The target was Sperm-associated antigen 1-like, from Euteleostomi.

Target sequence: MDATALTEREKVLVASREKDKGNEAFKANDYEEAVLYYTRSLSVLPTVAGYNNRAQSEIKLQHWHNALNDCQKVLEMEPDNMKALLRRATVLEQQGNYQNAAEDLRNVLQTEPQNITATV

Starting minibinder sequence: MSKSKSKSKKKLSKSEKEPKLKRLAKKVPKFLKFFDKNKPSEEIIEKILRALINAIEEVLDDGSVD

Modelled complex:
Amino acid sequence: MDATALTEREKVLVASREKDKGNEAFKANDYEEAVLYYTRSLSVLPTVAGYNNRAQSEIKLQHWHNALNDCQKVLEMEPDNMKALLRRATVLEQQGNYQNAAEDLRNVLQTEPQNITATV
Amino acid sequence: MSKSKSKSKKKLSKSEKEPKLKRLAKKVPKFLKFFDKNKPSEEIIEKILRALINAIEEVLDDGSVD
């Protein structure tokens, strides 16, 4: 795919539109459709929100491996991202990796309260 | 009379979130100590860990999409 022909403004607008379509599908509990739209959004512009939203959708589908991969993408971009840490803890708990799940929860709870309220 | 259900999810203010987060922050190390000291069954570990995850999700208003 050759998205390099788009301006940065155009990439932001297209990715945002596709993410909004994913959000609509997610709210309608159409999680496979949500994954499709988030994937389109990410192909235009890799974003923390896109990966986090796709991870949550994959969790709803019980696609644990895909969810884990998306959480790891977020954490490569933002190592202290609370949503990704919490979602990775969810996936790790489902996989029986209880100690690493608890470690992710500890890291979520060590984030400064001001950052938590600003993120939500 | 029936009502259509709208979103009724609670939204916590910063002043409500901070005390809850502090209490949860104490519970995770207690869980790890309990896990290490008592070697509880997998079923018990799963229940406690799931409860912690759910409680943290509620405080962070997580489970939606951005």
């Amino acid at each position: 795919m050759d998205a390099t022909a788009l301006t940065e403004r155009e990439k932001v607008l297209v990715a945002s539109r596709e993410k909004d379509k994913g959000n609509e599908a997610f709210k309608a509990n159409d999680y496979e459709e949500a994954v499709l739209y988030y994937t389109r959004s990410l192909s235009v512009l890799p974003t923390v929100a896109g990966y986090n939203n796709r991870a949550q959708s994959e969790i709803k589908l019980q696609h644990w491996h895909n969810a884990l991969n998306d959480c790891q993408k977020v954490l490569e971009m933002e190592p202290d991202n609370m949503k990704a840490l919490l979602r990775r803890a969810t996936v790790l708990e489902q996989q029986g990796n209880y100690q690493n799940a608890a470690e992710d929860l500890r890291n979520v709870l060590q984030t400064e309260p001001q950052n938590i309220t600003a993120t939500v | 009379m029936s009502k259509s259900k709208s979103k009724s999810k609670k939204k916590l203010s910063k002043s409500e979130k901070e005390p809850k987060l502090k209490r949860l922050a104490k519970k995770v190390p207690k869980f790890l100590k309990f896990f290490d000291k008592n070697k509880p069954s997998e079923e018990i570990i799963e229940k406690i860990l799931r409860a912690l995850i759910n409680a943290i999700e509620e405080v962070l208003d997580d489970g939606s999409v951005d």

All structures and changes in binding described here were predicted by computer, and none was measured experimentally.

## Design 1

K14L + L21N + F31H sharply reduced predicted binding. In the binder's first helix, Lys14, Leu21 and Phe31 had rested against the target's Thr117, Ile116 and Ala102, respectively. The variant could not be placed reliably on the target. Making two hydrophobic contact residues polar was a plausible cause, though the three effects could not be separated.

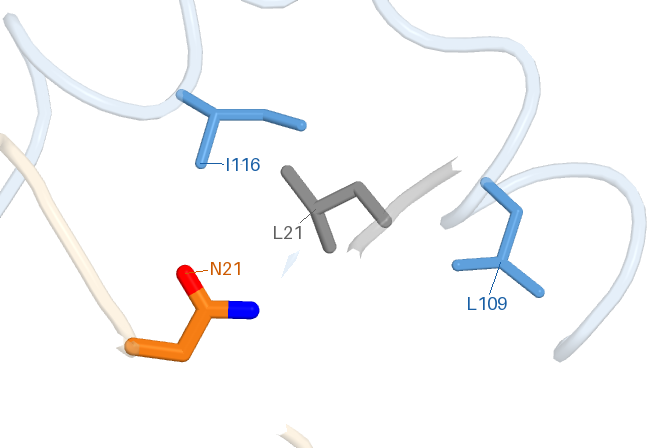
L21N near target Leu109 and Ile116, with the variant overlaid on the earlier pose, the old side chain gray, the new one orange and target residues blue. These views use one predicted model apiece and draw its polar contacts as dashes; only those that persist from model to model count as bonds in the text.

## Design 2

With V28S, predicted binding was greatly reduced. The binder's Val28, in the first helix, had nestled among target Leu105, Arg106 and Leu109, whereas serine reached only Leu109. The binder shifted, and its Leu24, Phe31 and Ile56 each lost packing. A small polar side chain probably could not hold this largely nonpolar patch together.

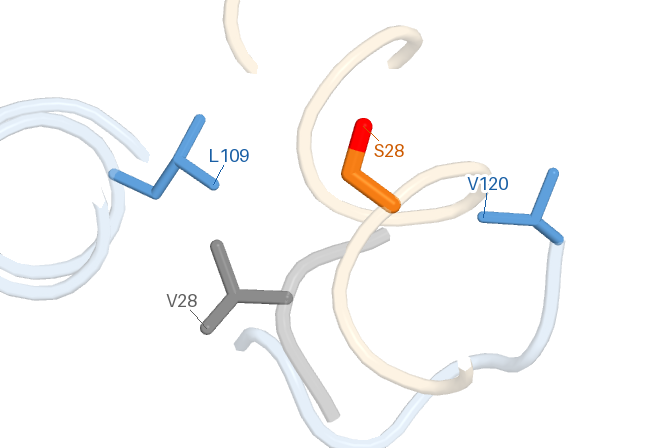
V28S beside target Leu109 and Val120, with the old binder overlaid on the new pose.

## Design 3

V65I left predicted binding essentially unchanged. In the binder's C-terminal tail, isoleucine met the same target residues as valine: Asn23, Phe26 and Asn53. The site appeared to accept an extra carbon without rewarding it. Elsewhere, binder Leu60 lost contact with target Ile116.

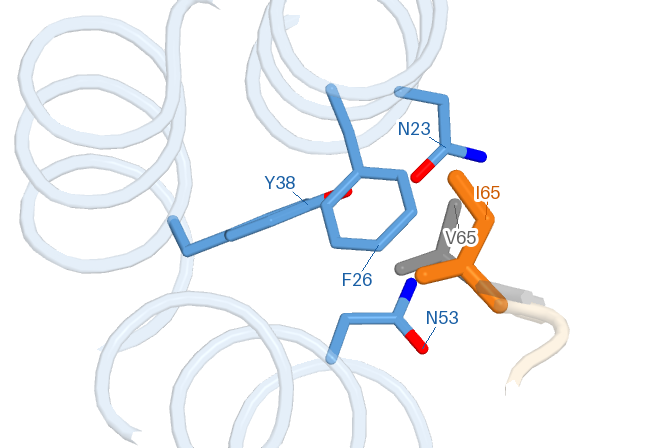
V65I among target Asn23, Phe26, Tyr38 and Asn53.

## Design 4

L49F + R50G, both in the binder's second helix, reduced predicted binding. Leu49 had touched target Glu93, Tyr98 and Ala102; phenylalanine gave up Tyr98 and added Ala101 and Leu105. Glycine removed Arg50's salt bridge to target Glu93, and binder Phe31 and Leu60 also lost contacts. The missing charge, glycine's poor helix propensity or the bulkier ring could each have contributed.

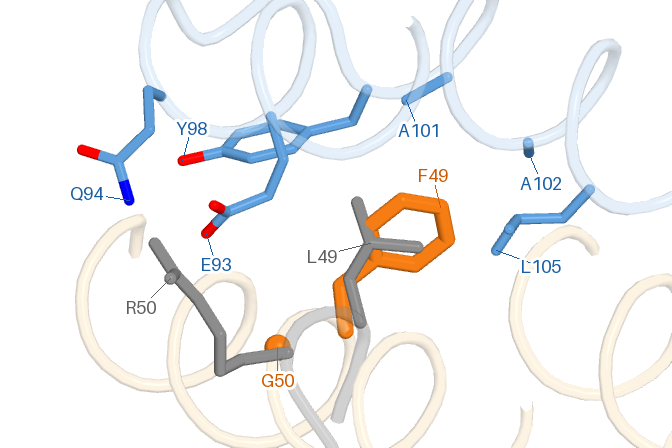
L49F + R50G facing target Glu93, Tyr98, Ala101, Ala102 and Leu105.

## Design 5

D62A improved predicted binding, and this design became the parent sequence. Asp62, in the binder's tail, had packed against target Leu86 and formed a salt bridge with Arg87. Alanine instead touched target Met82 and hydrogen-bonded to Arg87 through its backbone. Binder Gly63 gained a backbone hydrogen bond to target Gln56, and binder Leu60 reached Met82. The smaller residue may have let the tail settle in a way that outweighed the lost salt bridge.

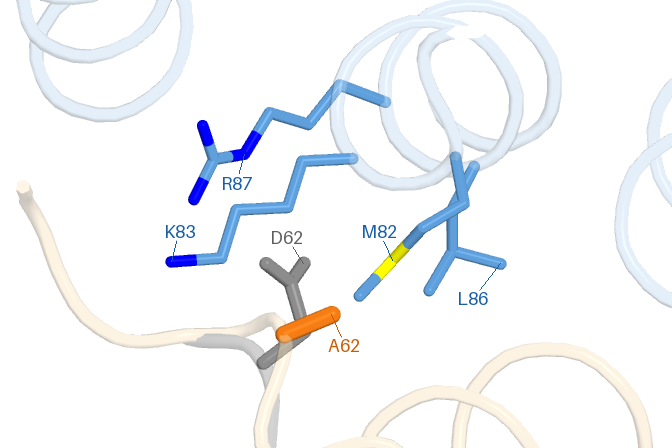
D62A near target Met82, Lys83, Leu86 and Arg87.

## Design 6

Predicted binding improved with S15E + I45T + E46R, and all three were carried forward. Binder position 15 had no stable contact before or after, and Thr45, in the second helix, lay against target Tyr98 as isoleucine had. Next to it, Glu46 had sat close to the like charge of target Glu93. Arginine formed a salt bridge there, added hydrogen bonds to the backbone of target Glu93 and Gln94, and kept the contacts with Tyr98. Turning repulsion into attraction was the likeliest explanation, although E46R was not tested alone.

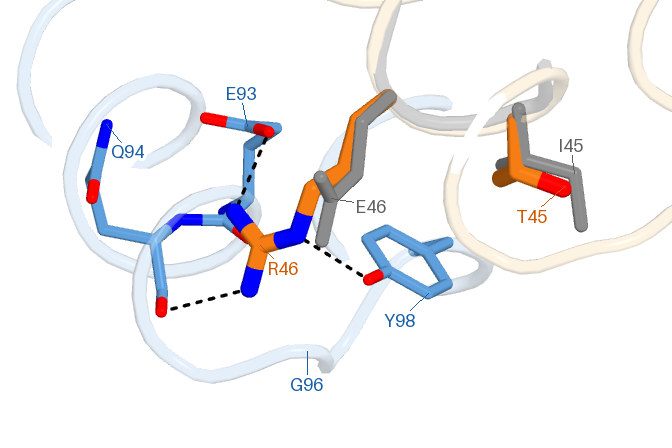
E46R and I45T beside target Glu93, Gln94, Gly96 and Tyr98.

## Design 7

L21N + V65A + D66Y reduced predicted binding by a wide margin. Binder Asn21 lost leucine's packing against target Ile116. In the tail, Ala65 no longer held valine's contacts with target Asn23, Phe26 and Asn53. Tyr66 leaned on target Asn23, Phe26 and Gln56, but gave up aspartate's salt bridge to Lys83 and the backbone hydrogen bonds to Lys19 and Asn53. Two separate regions were disturbed at once, so no single substitution could be blamed.

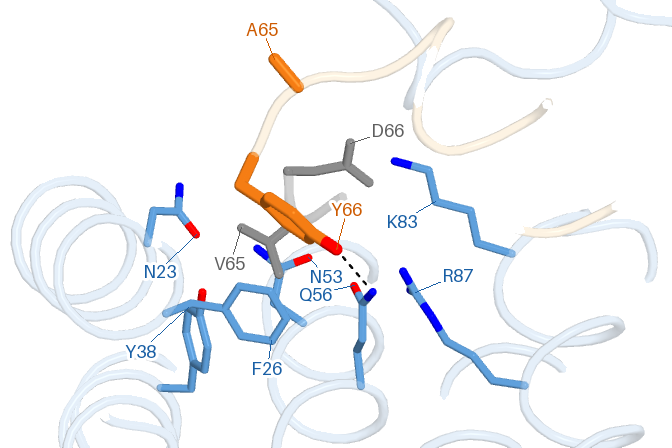
D66Y and V65A near target Asn23, Phe26, Asn53, Gln56 and Lys83.

## Design 8

Predicted binding was reduced by S6G + F31I + L32I. Binder position 6, in the N-terminal loop, stayed clear of the target. In the first helix, Ile31 lost phenylalanine's contact with target Ala102, while Ile32 kept leucine's contact with Ala102 and added Arg106. Binder Val28 also slipped off target Leu105, and binder Phe35 off target Tyr98. Isoleucine may have lacked the reach needed at position 31.

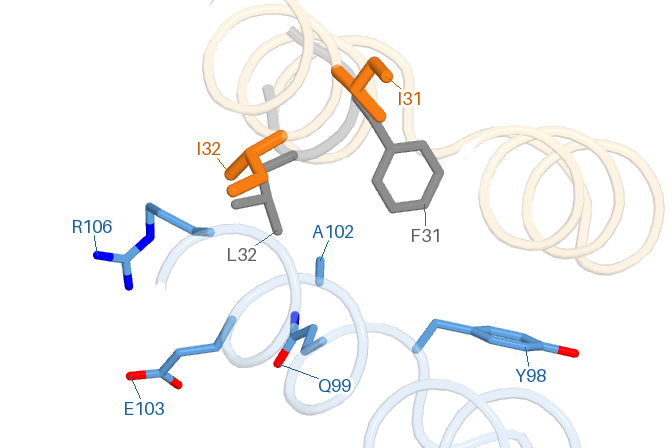
L32I and F31I near target Tyr98, Gln99, Ala102 and Arg106.

## Design 9

L32I + F35M improved predicted binding and gave the new parent sequence. In the binder's first helix, Ile32 again extended leucine's contact with target Ala102 to Arg106. Met35 lay against target Gln99, whereas phenylalanine had touched Tyr98. Binder Asp36 gained a hydrogen bond to Gln99, and binder Leu49 reached target Ala101. Flexible methionine may have helped this end of the helix fit, though the credit belonged to the pair. The result also suggested that L32I was not the main problem in design 8.

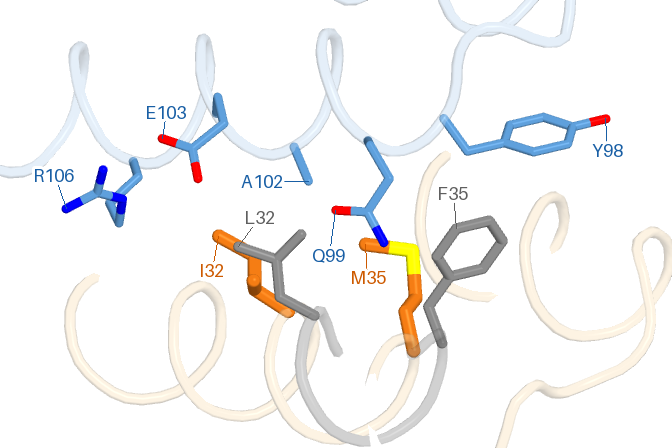
L32I + F35M facing target Tyr98, Gln99, Ala102 and Arg106.

## Design 10

G63N made no appreciable difference to predicted binding. This binder tail residue hydrogen-bonded to target Gln56 through its backbone, which asparagine could do as well as glycine.

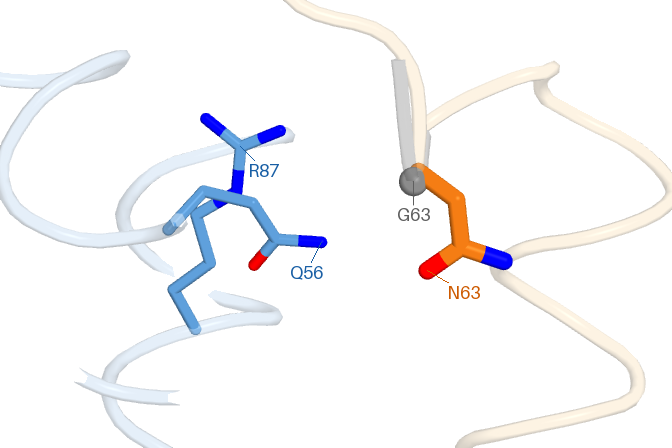
G63N near target Gln56 and Arg87.

## Design 11

Predicted binding held steady with L49A. In the binder's second helix, Leu49 had packed against target Glu93, Tyr98, Ala101 and Ala102, while alanine only grazed Glu93 and Tyr98. Binder Val28 picked up target Ala102 and binder Met35 picked up Tyr98, perhaps compensating. Despite its central location, the leucine appeared dispensable in this background.

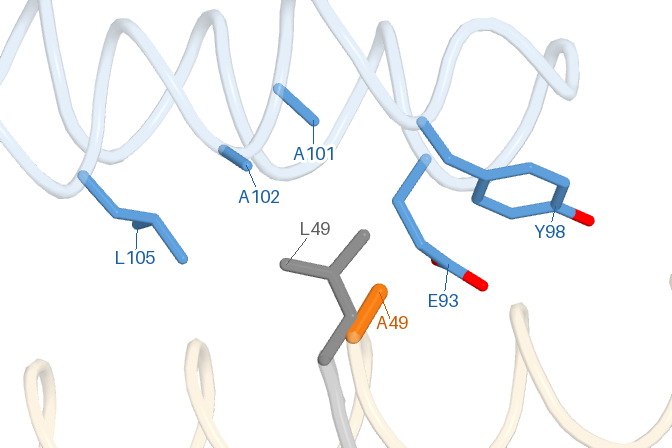
L49A opposite target Glu93, Tyr98, Ala101, Ala102 and Leu105.

## Design 12

After K30Q, predicted binding was about the same. Neither lysine nor glutamine at this site in the binder's first helix made lasting contact with the target, so the charge probably mattered little.

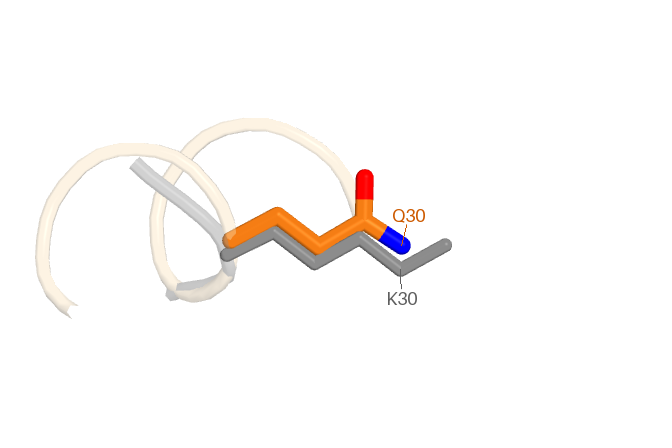
K30Q, with no target residue close enough to show.

## Design 13

K20A + P29D, both in the binder's first helix, left predicted binding unchanged. Position 20 stayed off the interface, and Asp29 only brushed target Arg106, as proline had. Binder Leu21 and Ala25 gained packing against target Leu109, while binder Leu60 lost target Met82, with no evident net benefit.

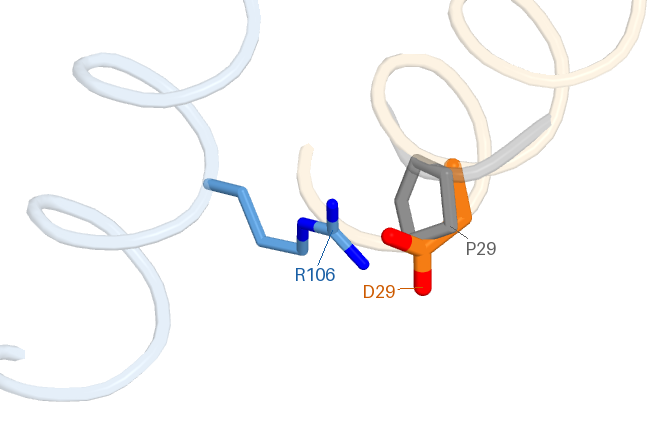
P29D near target Arg106.

## Design 14

P29D + G63N had no clear effect on predicted binding. This time binder Asp29 replaced proline's glancing contact with a salt bridge to target Arg106, and binder Asn63 kept the backbone bond to target Gln56. The salt bridge had been absent in design 13, suggesting a marginal interaction.

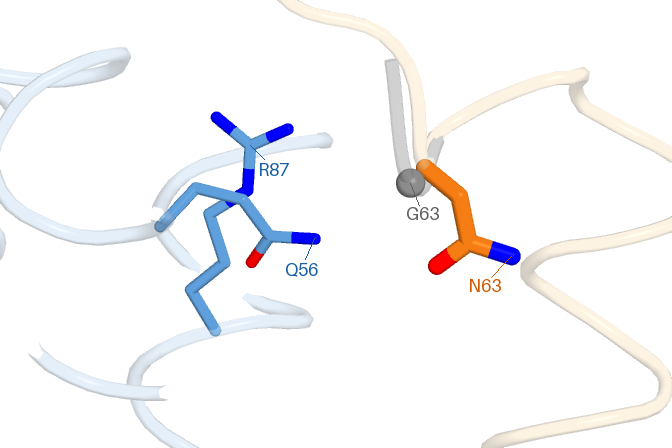
G63N beside target Gln56 and Arg87.

## Design 15

Predicted binding was unaltered by K14P + K27L + E57T. In the binder's first helix, Pro14 lost lysine's contacts with target Thr117 and Val120, and position 27 remained out of contact. In the second helix, Thr57 scarcely reached target Leu86, where glutamate had packed. Both lost interactions appeared to be peripheral.

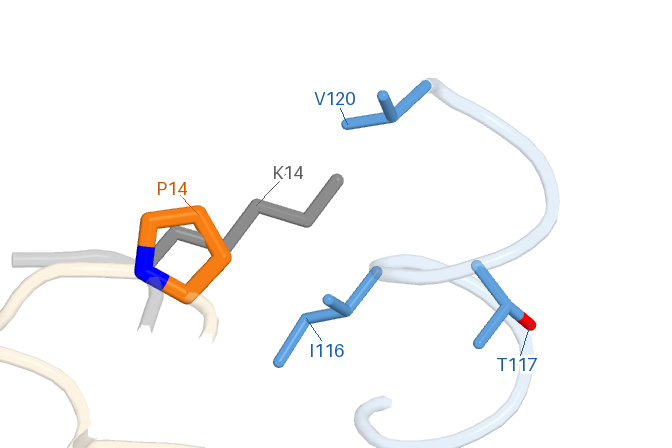
K14P near target Ile116, Thr117 and Val120.

## Design 16

P40L + E57T + G63N produced no real change in predicted binding. Binder position 40, in the loop between the helices, did not engage the target as either residue. Binder Thr57 again loosened the contact with target Leu86, and binder Asn63 preserved the backbone bond to target Gln56.

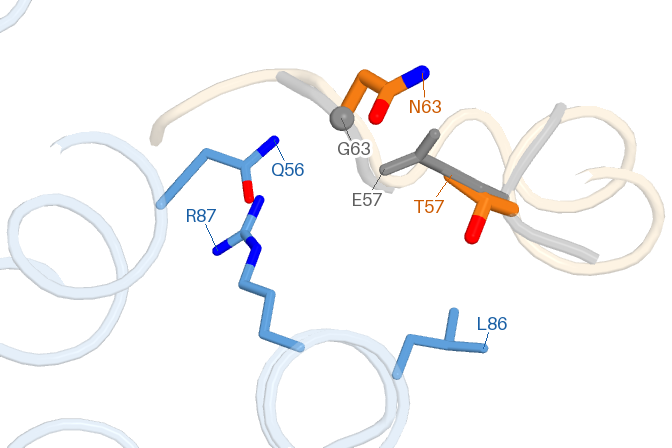
G63N and E57T near target Gln56, Leu86 and Arg87.

## Design 17

With S8P + P29D, predicted binding stayed level. Position 8, in the binder's N-terminal loop, had no stable contact either way. Binder Asp29 again formed a salt bridge to target Arg106, which proline had hardly touched. Such a pair at the edge of an interface may gain little over contact with water.

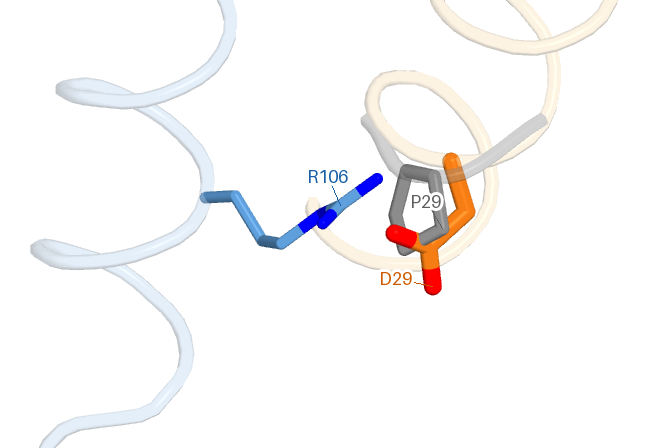
P29D alongside target Arg106.

## Design 18

K5Y + D61G did not noticeably change predicted binding. Binder position 5, near the N-terminus, remained away from the target, and position 61, at the start of the tail, only skimmed target Lys83 as aspartate or glycine. Neither seemed to have much interaction to lose.

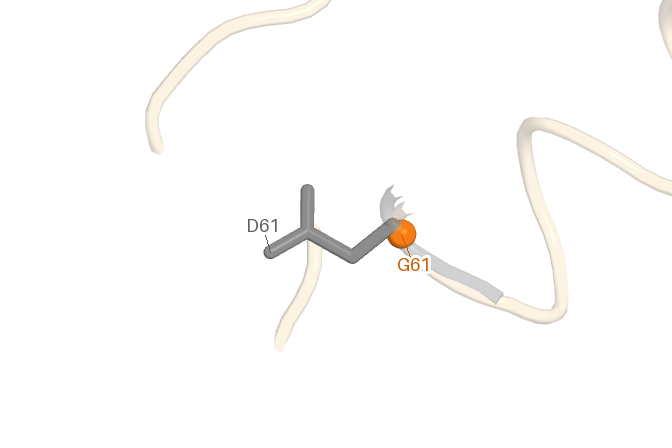
D61G, with no target residue within drawing range.

## Design 19

Predicted binding was effectively unchanged by A25S. Both small side chains, in the binder's first helix, made only faint contact with target Leu109. Serine was probably tolerated here, unlike at position 28, because the site contributed little packing.

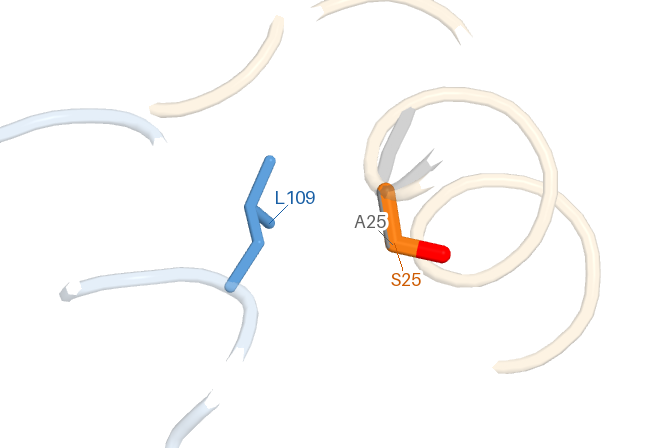
A25S near target Leu109.

## What the predictions favored

Design 9 was the best overall, carrying S15E + L32I + F35M + I45T + E46R + D62A. Its predicted binding was greatly improved over the start, and its interface was modelled with confidence.

Final sequence: MSKSKSKSKKKLSKEEKEPKLKRLAKKVPKFIKFMDKNKPSEEITRKILRALINAIEEVLDAGSVD

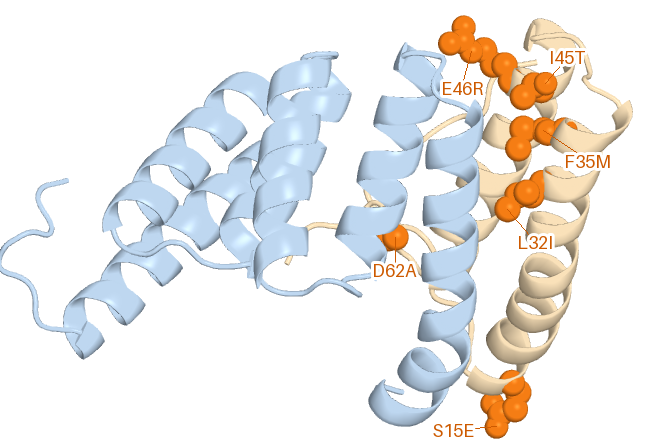
The whole final complex, with the target pale blue, the binder pale orange and side chains that differ from the start as orange spheres.

The predictions favored hydrophobic coverage of target Ala102, Leu105 and Leu109. Binder Val28 was the clearest requirement, supported by Leu24, Ile53 and Ile56, with Ile32 and Met35 extending the contact to target Arg106 and Gln99. Binder Leu21 and Phe31 also looked worth keeping: every design that replaced either had reduced predicted binding, though always alongside other substitutions.

Target Glu93 appeared to call for positive charge, supplied by binder Arg46 and Arg50. In the binder's tail, the models preferred alanine to aspartate at position 62, accepted valine or isoleucine at 65 against target Phe26, and paired Asp66 with target Lys83. Backbone hydrogen bonds made many of the tail's other contacts.

Binder positions 14, 25, 29, 30, 57 and 63 tolerated the substitutions tried, and 49 accepted alanine. The predictions argued against a small polar residue at 28 and, less directly, against an acid at 46, polar residues at 21 or 31, combining a ring at 49 with glycine at 50, and replacing the contacts of Val65 and Asp66 together.